Client: Which surface of the target does this nanobody cover?

Consultant: A mostly helical patch and an adjoining loop on a type II toxin-antitoxin RelE/ParE family toxin from Roseburia inulinivorans. Hydrophobic and charged side chains lie side by side there.

Client: Here is the target: MFKIIFYEDKNGKCELQRYLIELKRKADNGNKNARINLNKIVAYIDMLEEMGTRIGEPITKHLYGEIWELRPQGNRILYAYYENDTFILLHHFKKKTRKTPKRELEKAVNNLQDYRERMEK

And the starting binder: QVQLQESGGGLVQAGGSLRLSCVASGRTGSIKFMVWFRQAPGKERKFVAAIHGDVTIYAESVKGRFTISRDNAKNTVHLQMNSLKPEDTAVYYCHSEDGKVGQQYWGKGTQVTVSS

Predicted starting complex, target first:
């Protein structure tokens, strides 16, 4: 089993966590699309936690350098392996195209660098 | 410990159907999801379908033709395979993991052969 960490910026803000909380609120209030979306994201994160990258496509895919991508339909979560059997979920965005835009990849790389710099202190 | 046992494989004509079953036994309470993989001769094992709660996931090559489902009362996962093609010929394995102890479970596999 791997450990899953949600990246937080220097102000403690985690956009993915806030998005999941809002999805849960909508789903609990009867929004069926929010329930479906939430359940998919949770399932993909659980599979990453249990199998790591061994699950393979279509669930996860290596993108560039240290950055990997979870691919729940409609959403993308960029993540990286960090020491001690840990995955860090770095950046979330809604899928608009088949290819991951360069700007989203750059965001994940910057977040990973920010995380490393703060952990090394 | 968990044991997984596949059944339902066989020889079938292209366009036909088969239903695979994977029965889990032992201490199954920690299993969160079940995955079907397949392995054609000389090729790497490939993802086919997974089920986690009500969430189902399919490889693109089988979407619309295969359906994964779960019978929790019998600790059984099924893979209904319709419109079978020769490309579906492989040994099919069910797989799960026990997250608490990091233990991987694999069935022995069941052969599916689709003749043209």
């Amino acid at each position: 089993m791997f450990k899953i960490i949600f990246y937080e910026d220097k102000n403690g803000k985690c956009e993915l966590q806030r998005y999941l909380i809002e999805l849960k609120r909508k789903a609990d209030n009867g929004n069926k699309n929010a329930r479906i979306n939430l359940n998919k994201i949770v399932a993909y994160i659980d599979m990453l936690e249990e199998m790591g990258t061994r699950i393979g496509e279509p669930i996860t895919k290596h993108l560039y350098g240290e950055i990997w991508e979870l691919r729940p339909q409609g959403n993308r979560i960029l993540y990286a392996y960090y020491e001690n059997d840990t995955f860090i979920l770095l950046h979330h965005f809604k899928k608009k195209t088949r290819k991951t835009p360069k700007r989203e990849l750059e965001k994940a790389v910057n977040n990973l660098q920010d995380y490393r710099e703060r952990m090394e202190k | 410990q968990v044991q997984l046992q596949e059944s339902g494989g066989g020889l079938v004509q292209a366009g036909g159907s088969l239903r695979l079953s994977c029965v889990a036994s032992g201490r199954t309470g920690s299993i969160k999801f079940m995955v079907w993989f397949r392995q054609a001769p000389g090729k790497e094992r490939k993802f086919v379908a997974a089920i986690h709660g009500d969430v189902t996931i399919y490889a693109e090559s089988v979407k619309g033709r295969f359906t994964i489902s779960r019978d929790n009362a019998k600790n059984t996962v099924h893979l209904q395979m319709n419109s079978l093609k020769p490309e579906d010929t492989a040994v099919y394995y069910c797989h799960s993991e026990d997250g608490k102890v990091g233990q991987q479970y694999w069935g022995k596999g069941t052969q599916v052969t689709v003749s043209s």

Consultant: Numbering runs sequentially along each chain, without an antibody scheme. Every structure and binding effect we discuss is computed rather than measured. Each trial edits the best binder so far, which we call the working design.

Client: In the binder's CDR1, F33 rests on target M47, E50 and M51, while Y58 in CDR2 grazes target P58. Does F33E with Y58F improve recognition?

Consultant: No, predicted recognition worsens greatly, and no reliable pose emerges. A carboxylate beside target E50 probably replaces packing with repulsion, though the edits are not tested separately.

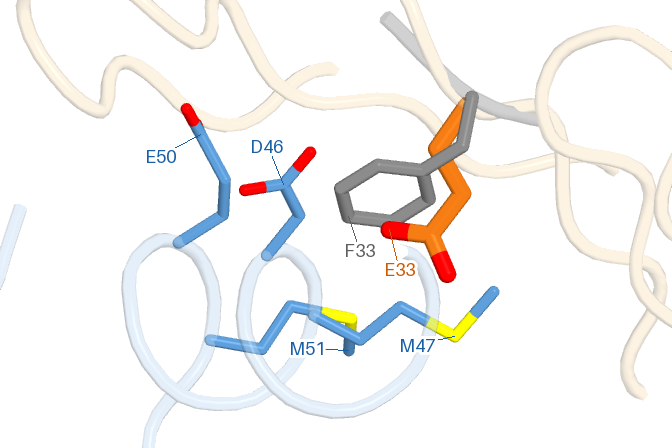
F33E laid onto the earlier pose near target D46, M47, E50 and M51, with the old side chain gray, the new one orange and target residues blue. In every panel, a dashed line is a polar contact in that particular model; the text follows the consensus of the predictions, so the two can differ.

Client: H52 in CDR2 touches target A43 and hydrogen-bonds to target D46. Would you expect H52F to loosen the hold?

Consultant: Yes, the modelled hold loosens. Phenylalanine lies against target A43, D46 and M47 but cannot make the hydrogen bond, and binder F33 loses its contact with that methionine. A donor probably suits the aspartate better.

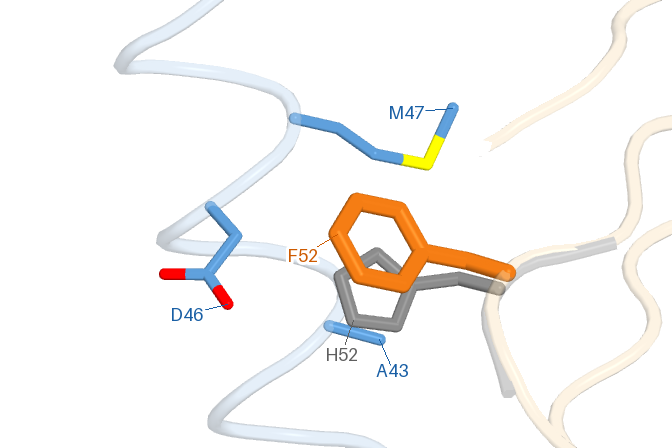
H52F beside target A43, D46 and M47.

Client: G102 in CDR3 just brushes target M1. How does G102K fare against the working design?

Consultant: It fares better in the prediction and is carried forward. Lysine also only brushes target M1, so contacts don't explain the gain. Added positive charge near an acidic patch may help.

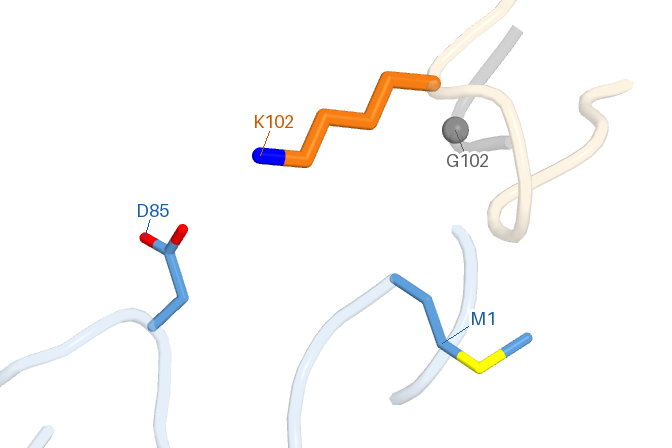
G102K with target M1 and D85.

Client: K32 in CDR1 forms a salt bridge with target E50, and binder F33 covers target M47, E50 and M51. Does K32P with F33K improve recognition?

Consultant: No, computed recognition worsens. Proline makes no lasting contact, while the new lysine bridges to target D46 and E50. The pose shifts, taking binder I57 off target M47 and binder E97 off target M51 and R54. The new bridges apparently cannot repay those losses.

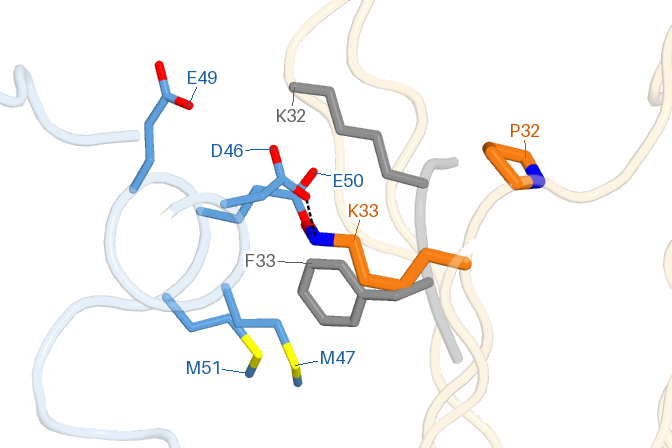
F33K and K32P near target D46, M47, E49, E50 and M51.

Client: I57 in CDR2 nestles against target Y44, M47 and I59. E97 in CDR3 touches target M51 and pairs with target R54. Would you expect I57K with E97L to loosen the hold?

Consultant: Yes, the predicted hold loosens greatly, leaving no trustworthy pose. Putting charge into a hydrophobic patch and removing a salt bridge could each contribute.

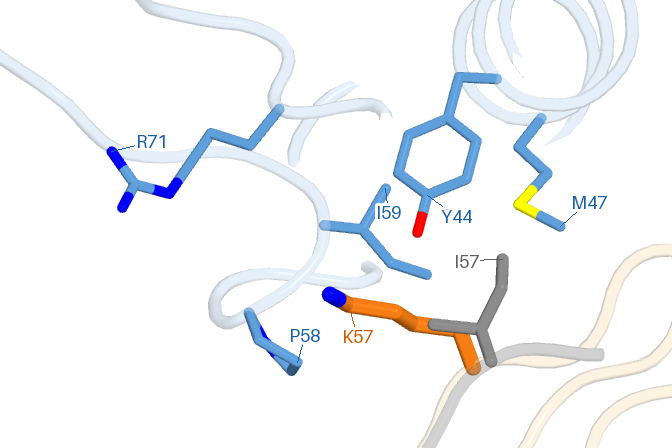
I57K among target Y44, M47, P58, I59 and R71.

Client: V101 in CDR3 has no consistent contact with the target. How does V101T fare?

Consultant: It is predicted to fare worse. Threonine makes no regular contact either, but binder G99 loses its backbone hydrogen bond to target E50, and binder E97 moves from target M51 toward that glutamate. The effect may come through loop shape.

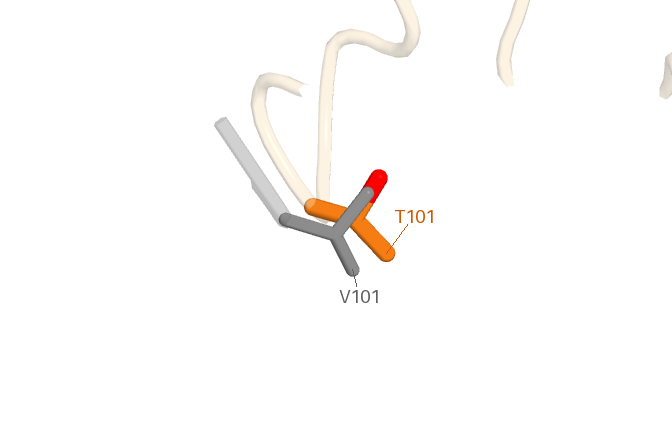
V101T, with the old binder laid onto the new pose and no target residue near enough to draw.

Client: G99 in CDR3 hydrogen-bonds through its backbone to target M1 and E50. Does G99N improve recognition?

Consultant: No, modelled recognition worsens. Asparagine touches and hydrogen-bonds to both residues, so the contacts don't explain it. Perhaps the loop prefers glycine's backbone freedom.

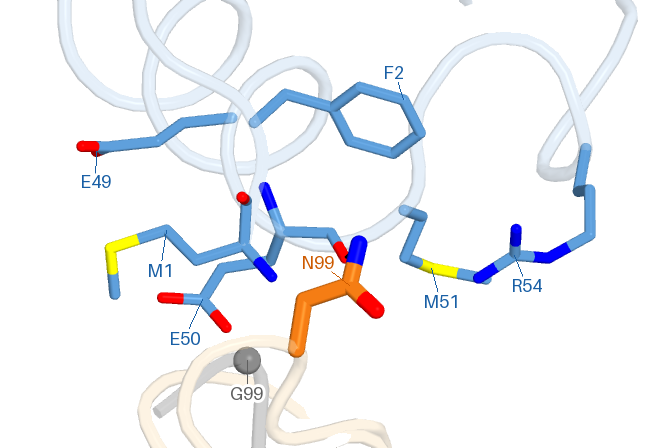
G99N near target M1, F2, E49, E50, M51 and R54.

Client: Binder G99 keeps those backbone bonds, and its neighbour D98 skims target E50. Would you expect D98I with G99W to loosen the hold?

Consultant: Yes, the computed hold loosens. Neither new residue settles against the target, and binder K32 loses its salt bridge to target E50. The added bulk may reshape the loop without finding a surface to cover.

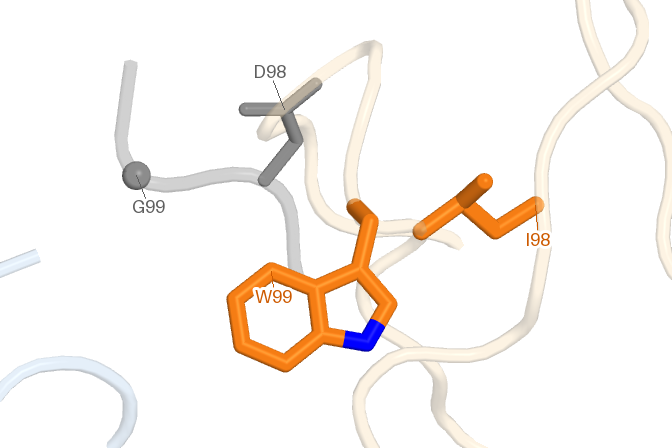
G99W and D98I, with the old binder laid onto the new pose and no target residue within drawing range.

Client: H95 in CDR3 leans on target M51. How does H95K compare with the working design?

Consultant: It fares worse in the prediction. Lysine still reaches target M51, but binder E97 loses that contact and binder K32 loses its salt bridge. A long, charged side chain may unsettle its neighbours here.

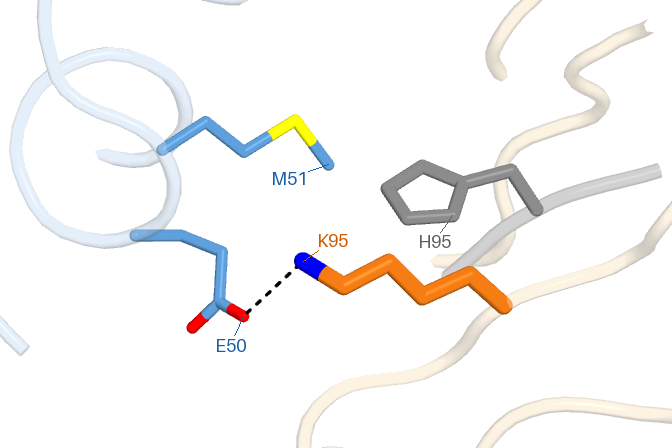
H95K beside target E50 and M51.

Client: Binder E97 still touches target M51 and pairs with target R54. Does E97D improve recognition?

Consultant: No, predicted recognition is about unchanged, and the edit is not kept. The shorter acid gives up both contacts and sits against the like-charged target E50, while binder framework F37 gains contact with target M51. The lost pairing may be worth little, or be offset.

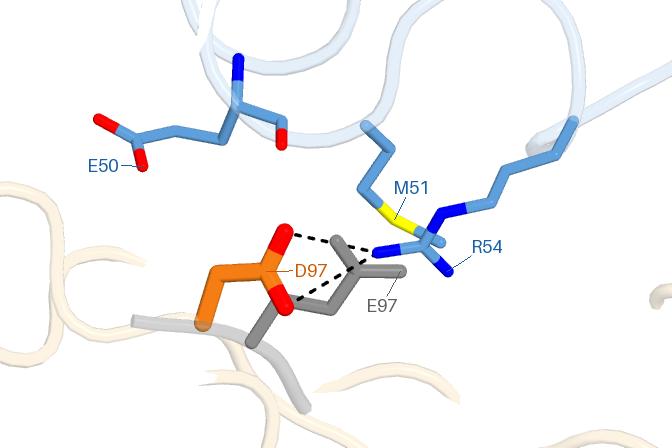
E97D near target E50, M51 and R54.

Client: Binder F33 lies on target M47, E50 and M51, and binder E97 meets target M51 and R54. Would you expect F33Y with E97Y to loosen the hold?

Consultant: No, the predicted hold tightens greatly, and both edits join the working design. Y33 rests on target M47 and hydrogen-bonds to target E50, while Y97 covers target M1 and E50. Binder H95 also gains a hydrogen bond to that glutamate as binder K32 lets go of it, and binder F37 meets target M51 and I55. Surrounding the carboxylate with donors while removing a nearby acid probably helps, but the credit belongs to the pair.

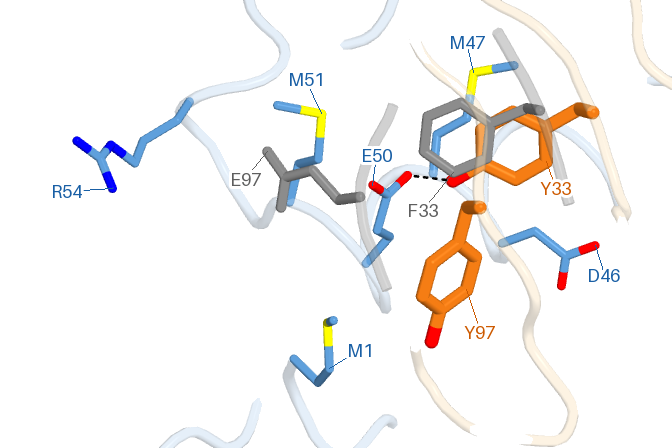
F33Y and E97Y with target M1, D46, M47, E50, M51 and R54.

Client: D54 in CDR2 makes no lasting contact with the target. How does D54S fare?

Consultant: About equally, by prediction, so aspartate stays. Serine only grazes target N39, suggesting that this rim position contributes little.

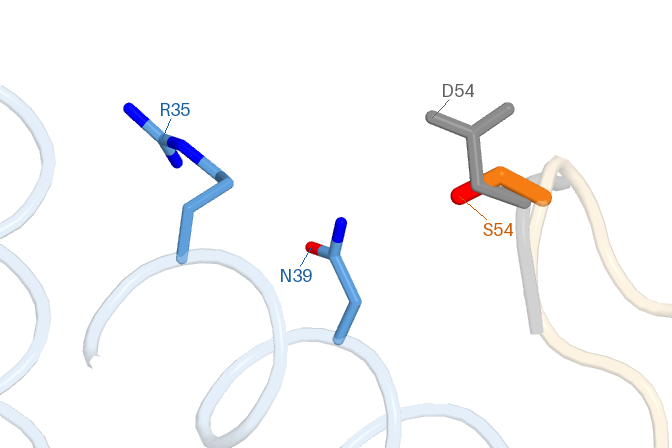
D54S near target R35 and N39.

Client: Binder I57 sits against target Y44, M47 and I59. Q104 in CDR3 touches target M1 and hydrogen-bonds to target E50. Does I57Y with Q104H improve recognition?

Consultant: No, computed recognition worsens sharply, and the binder has no dependable placement. Tyrosine may be too large for the isoleucine's niche, or histidine may miss glutamine's hydrogen bond.

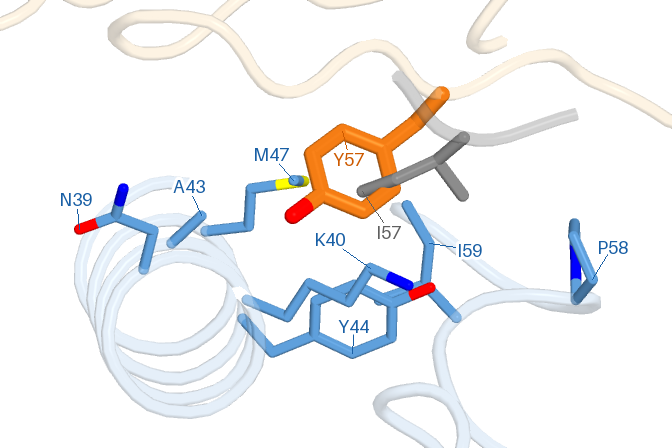
I57Y among target N39, K40, A43, Y44, M47, P58 and I59.

Client: Binder Y33 touches target M47 and bonds to target E50, while V55 in CDR2 rests on target N39 and K40. Would you expect Y33T with V55P to loosen the hold?

Consultant: Yes, the modelled hold loosens greatly. Threonine keeps both of tyrosine's contacts, and proline touches target N39 and A43. However, binder H95 leaves target E50 and binder F37 leaves target I55. Losing the ring or constraining CDR2 could disturb the wider fit.

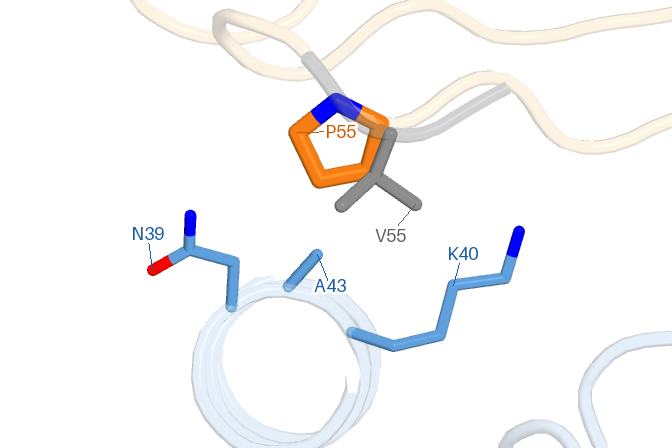
V55P beside target N39, K40 and A43.

Client: Binder I57 contacts target Y44, M47 and I59, and binder H95 hydrogen-bonds to target E50. How does I57M with H95N fare?

Consultant: Far worse, in the prediction. Methionine keeps isoleucine's partners, but asparagine scarcely reaches target E50. The binder's framework also slips, with F37 losing target I55 and F47 losing target P58. The missing hydrogen bond and altered packing are both plausible causes.

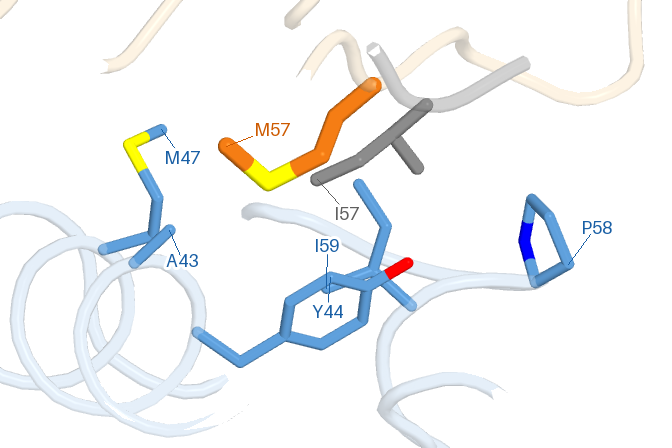
I57M among target A43, Y44, M47, P58 and I59.

Client: M34 in CDR1 has no regular contact with the target. Does M34T improve recognition?

Consultant: Yes, predicted recognition improves, and the edit is carried forward. Threonine makes no regular contact either, but neighbouring binder Y33 now also packs against target E50. The edit may adjust how CDR1 presents that ring.

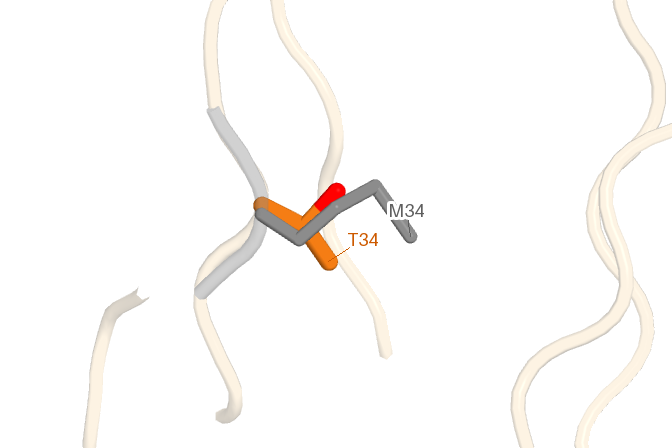
M34T, with no target residue close enough to draw.

Client: Binder Y97 covers target M1 and E50, and binder K102 grazes that methionine. Would you expect Y97I with K102V to loosen the hold?

Consultant: Yes, the computed hold loosens greatly. Isoleucine touches target E50 and M51, and valine touches target M1, but binder Y33 and H95 both lose their hydrogen bonds to the glutamate. Extra hydrophobic contact seems a poor trade for those bonds, and losing lysine's charge may also matter.

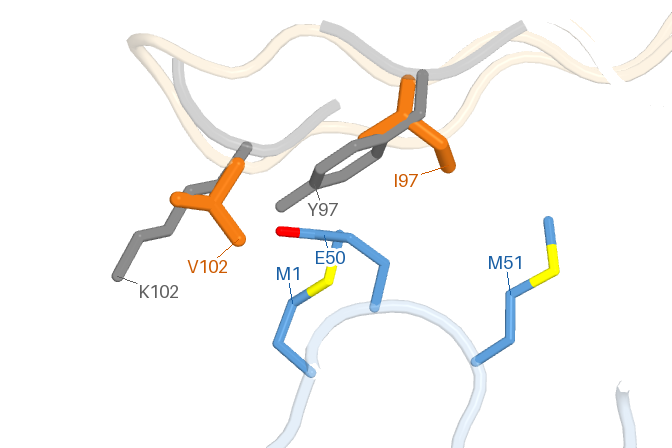
Y97I and K102V near target M1, E50 and M51.

Client: Binder Y33 lies on target D46, M47 and E50, hydrogen-bonding to the glutamate, and binder Y97 covers target M1 and E50. How does Y33F with Y97E fare?

Consultant: It is predicted to fare far worse. With these starting residues restored, F33 touches target M47, E50 and M51 but has no hydroxyl to donate, and E97 puts like charge beside the glutamate. Binder H95 loses its hydrogen bond too. This supports the idea that target E50 prefers donors and no competing acid.

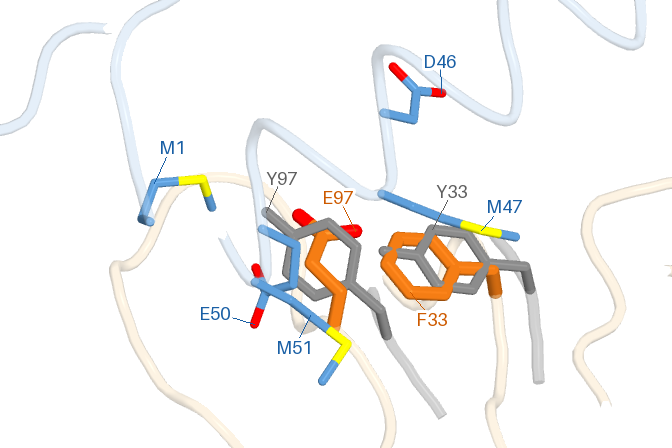
Y33F and Y97E with target M1, D46, M47, E50 and M51.

Client: Which design comes out best overall?

Consultant: The one carrying F33Y, M34T, E97Y and G102K. It is predicted to bind far better than the start, with a confidently modelled interface. Its sequence is: QVQLQESGGGLVQAGGSLRLSCVASGRTGSIKYTVWFRQAPGKERKFVAAIHGDVTIYAESVKGRFTISRDNAKNTVHLQMNSLKPEDTAVYYCHSYDGKVKQQYWGKGTQVTVSS

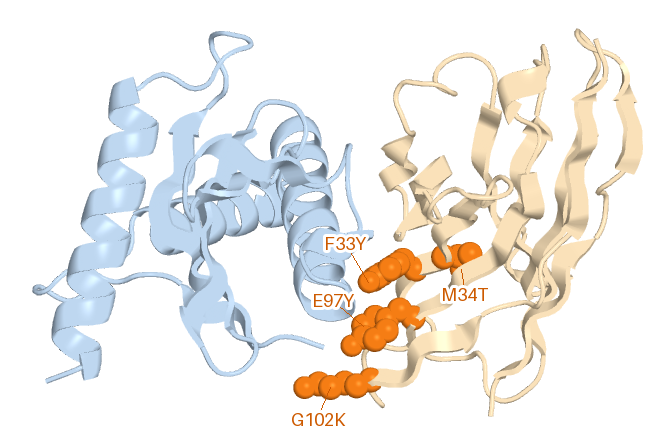
The whole final complex, with the target pale blue, the binder pale orange and side chains that differ from the start as orange spheres.

Client: What does this target want from a binder?

Consultant: The predictions favor hydrogen-bond donors around target E50, supplied by binder Y33, H95 and Q104, with the ring of Y97 alongside. For target D46, they favor a donor at binder position 52, and binder K32 adds a salt bridge.

They also favor hydrophobic cover next to those acids. Binder I57 fits target Y44, M47 and I59, and binder V55 lies along target N39, K40 and A43. The framework aromatics F37, F47 and W106 together cover target M51, I55, P58 and I59. Away from close contact, threonine at binder position 34 and lysine at 102 are preferred.

On the binder, the predictions argue against replacing H52, H95 or G99, or assuming that a residue without contacts, such as V101, is free to change. With less certainty, since those edits come in pairs, they also disfavor charge at 33, replacing isoleucine at 57, and trading tyrosine at 97 for an acidic or aliphatic side chain.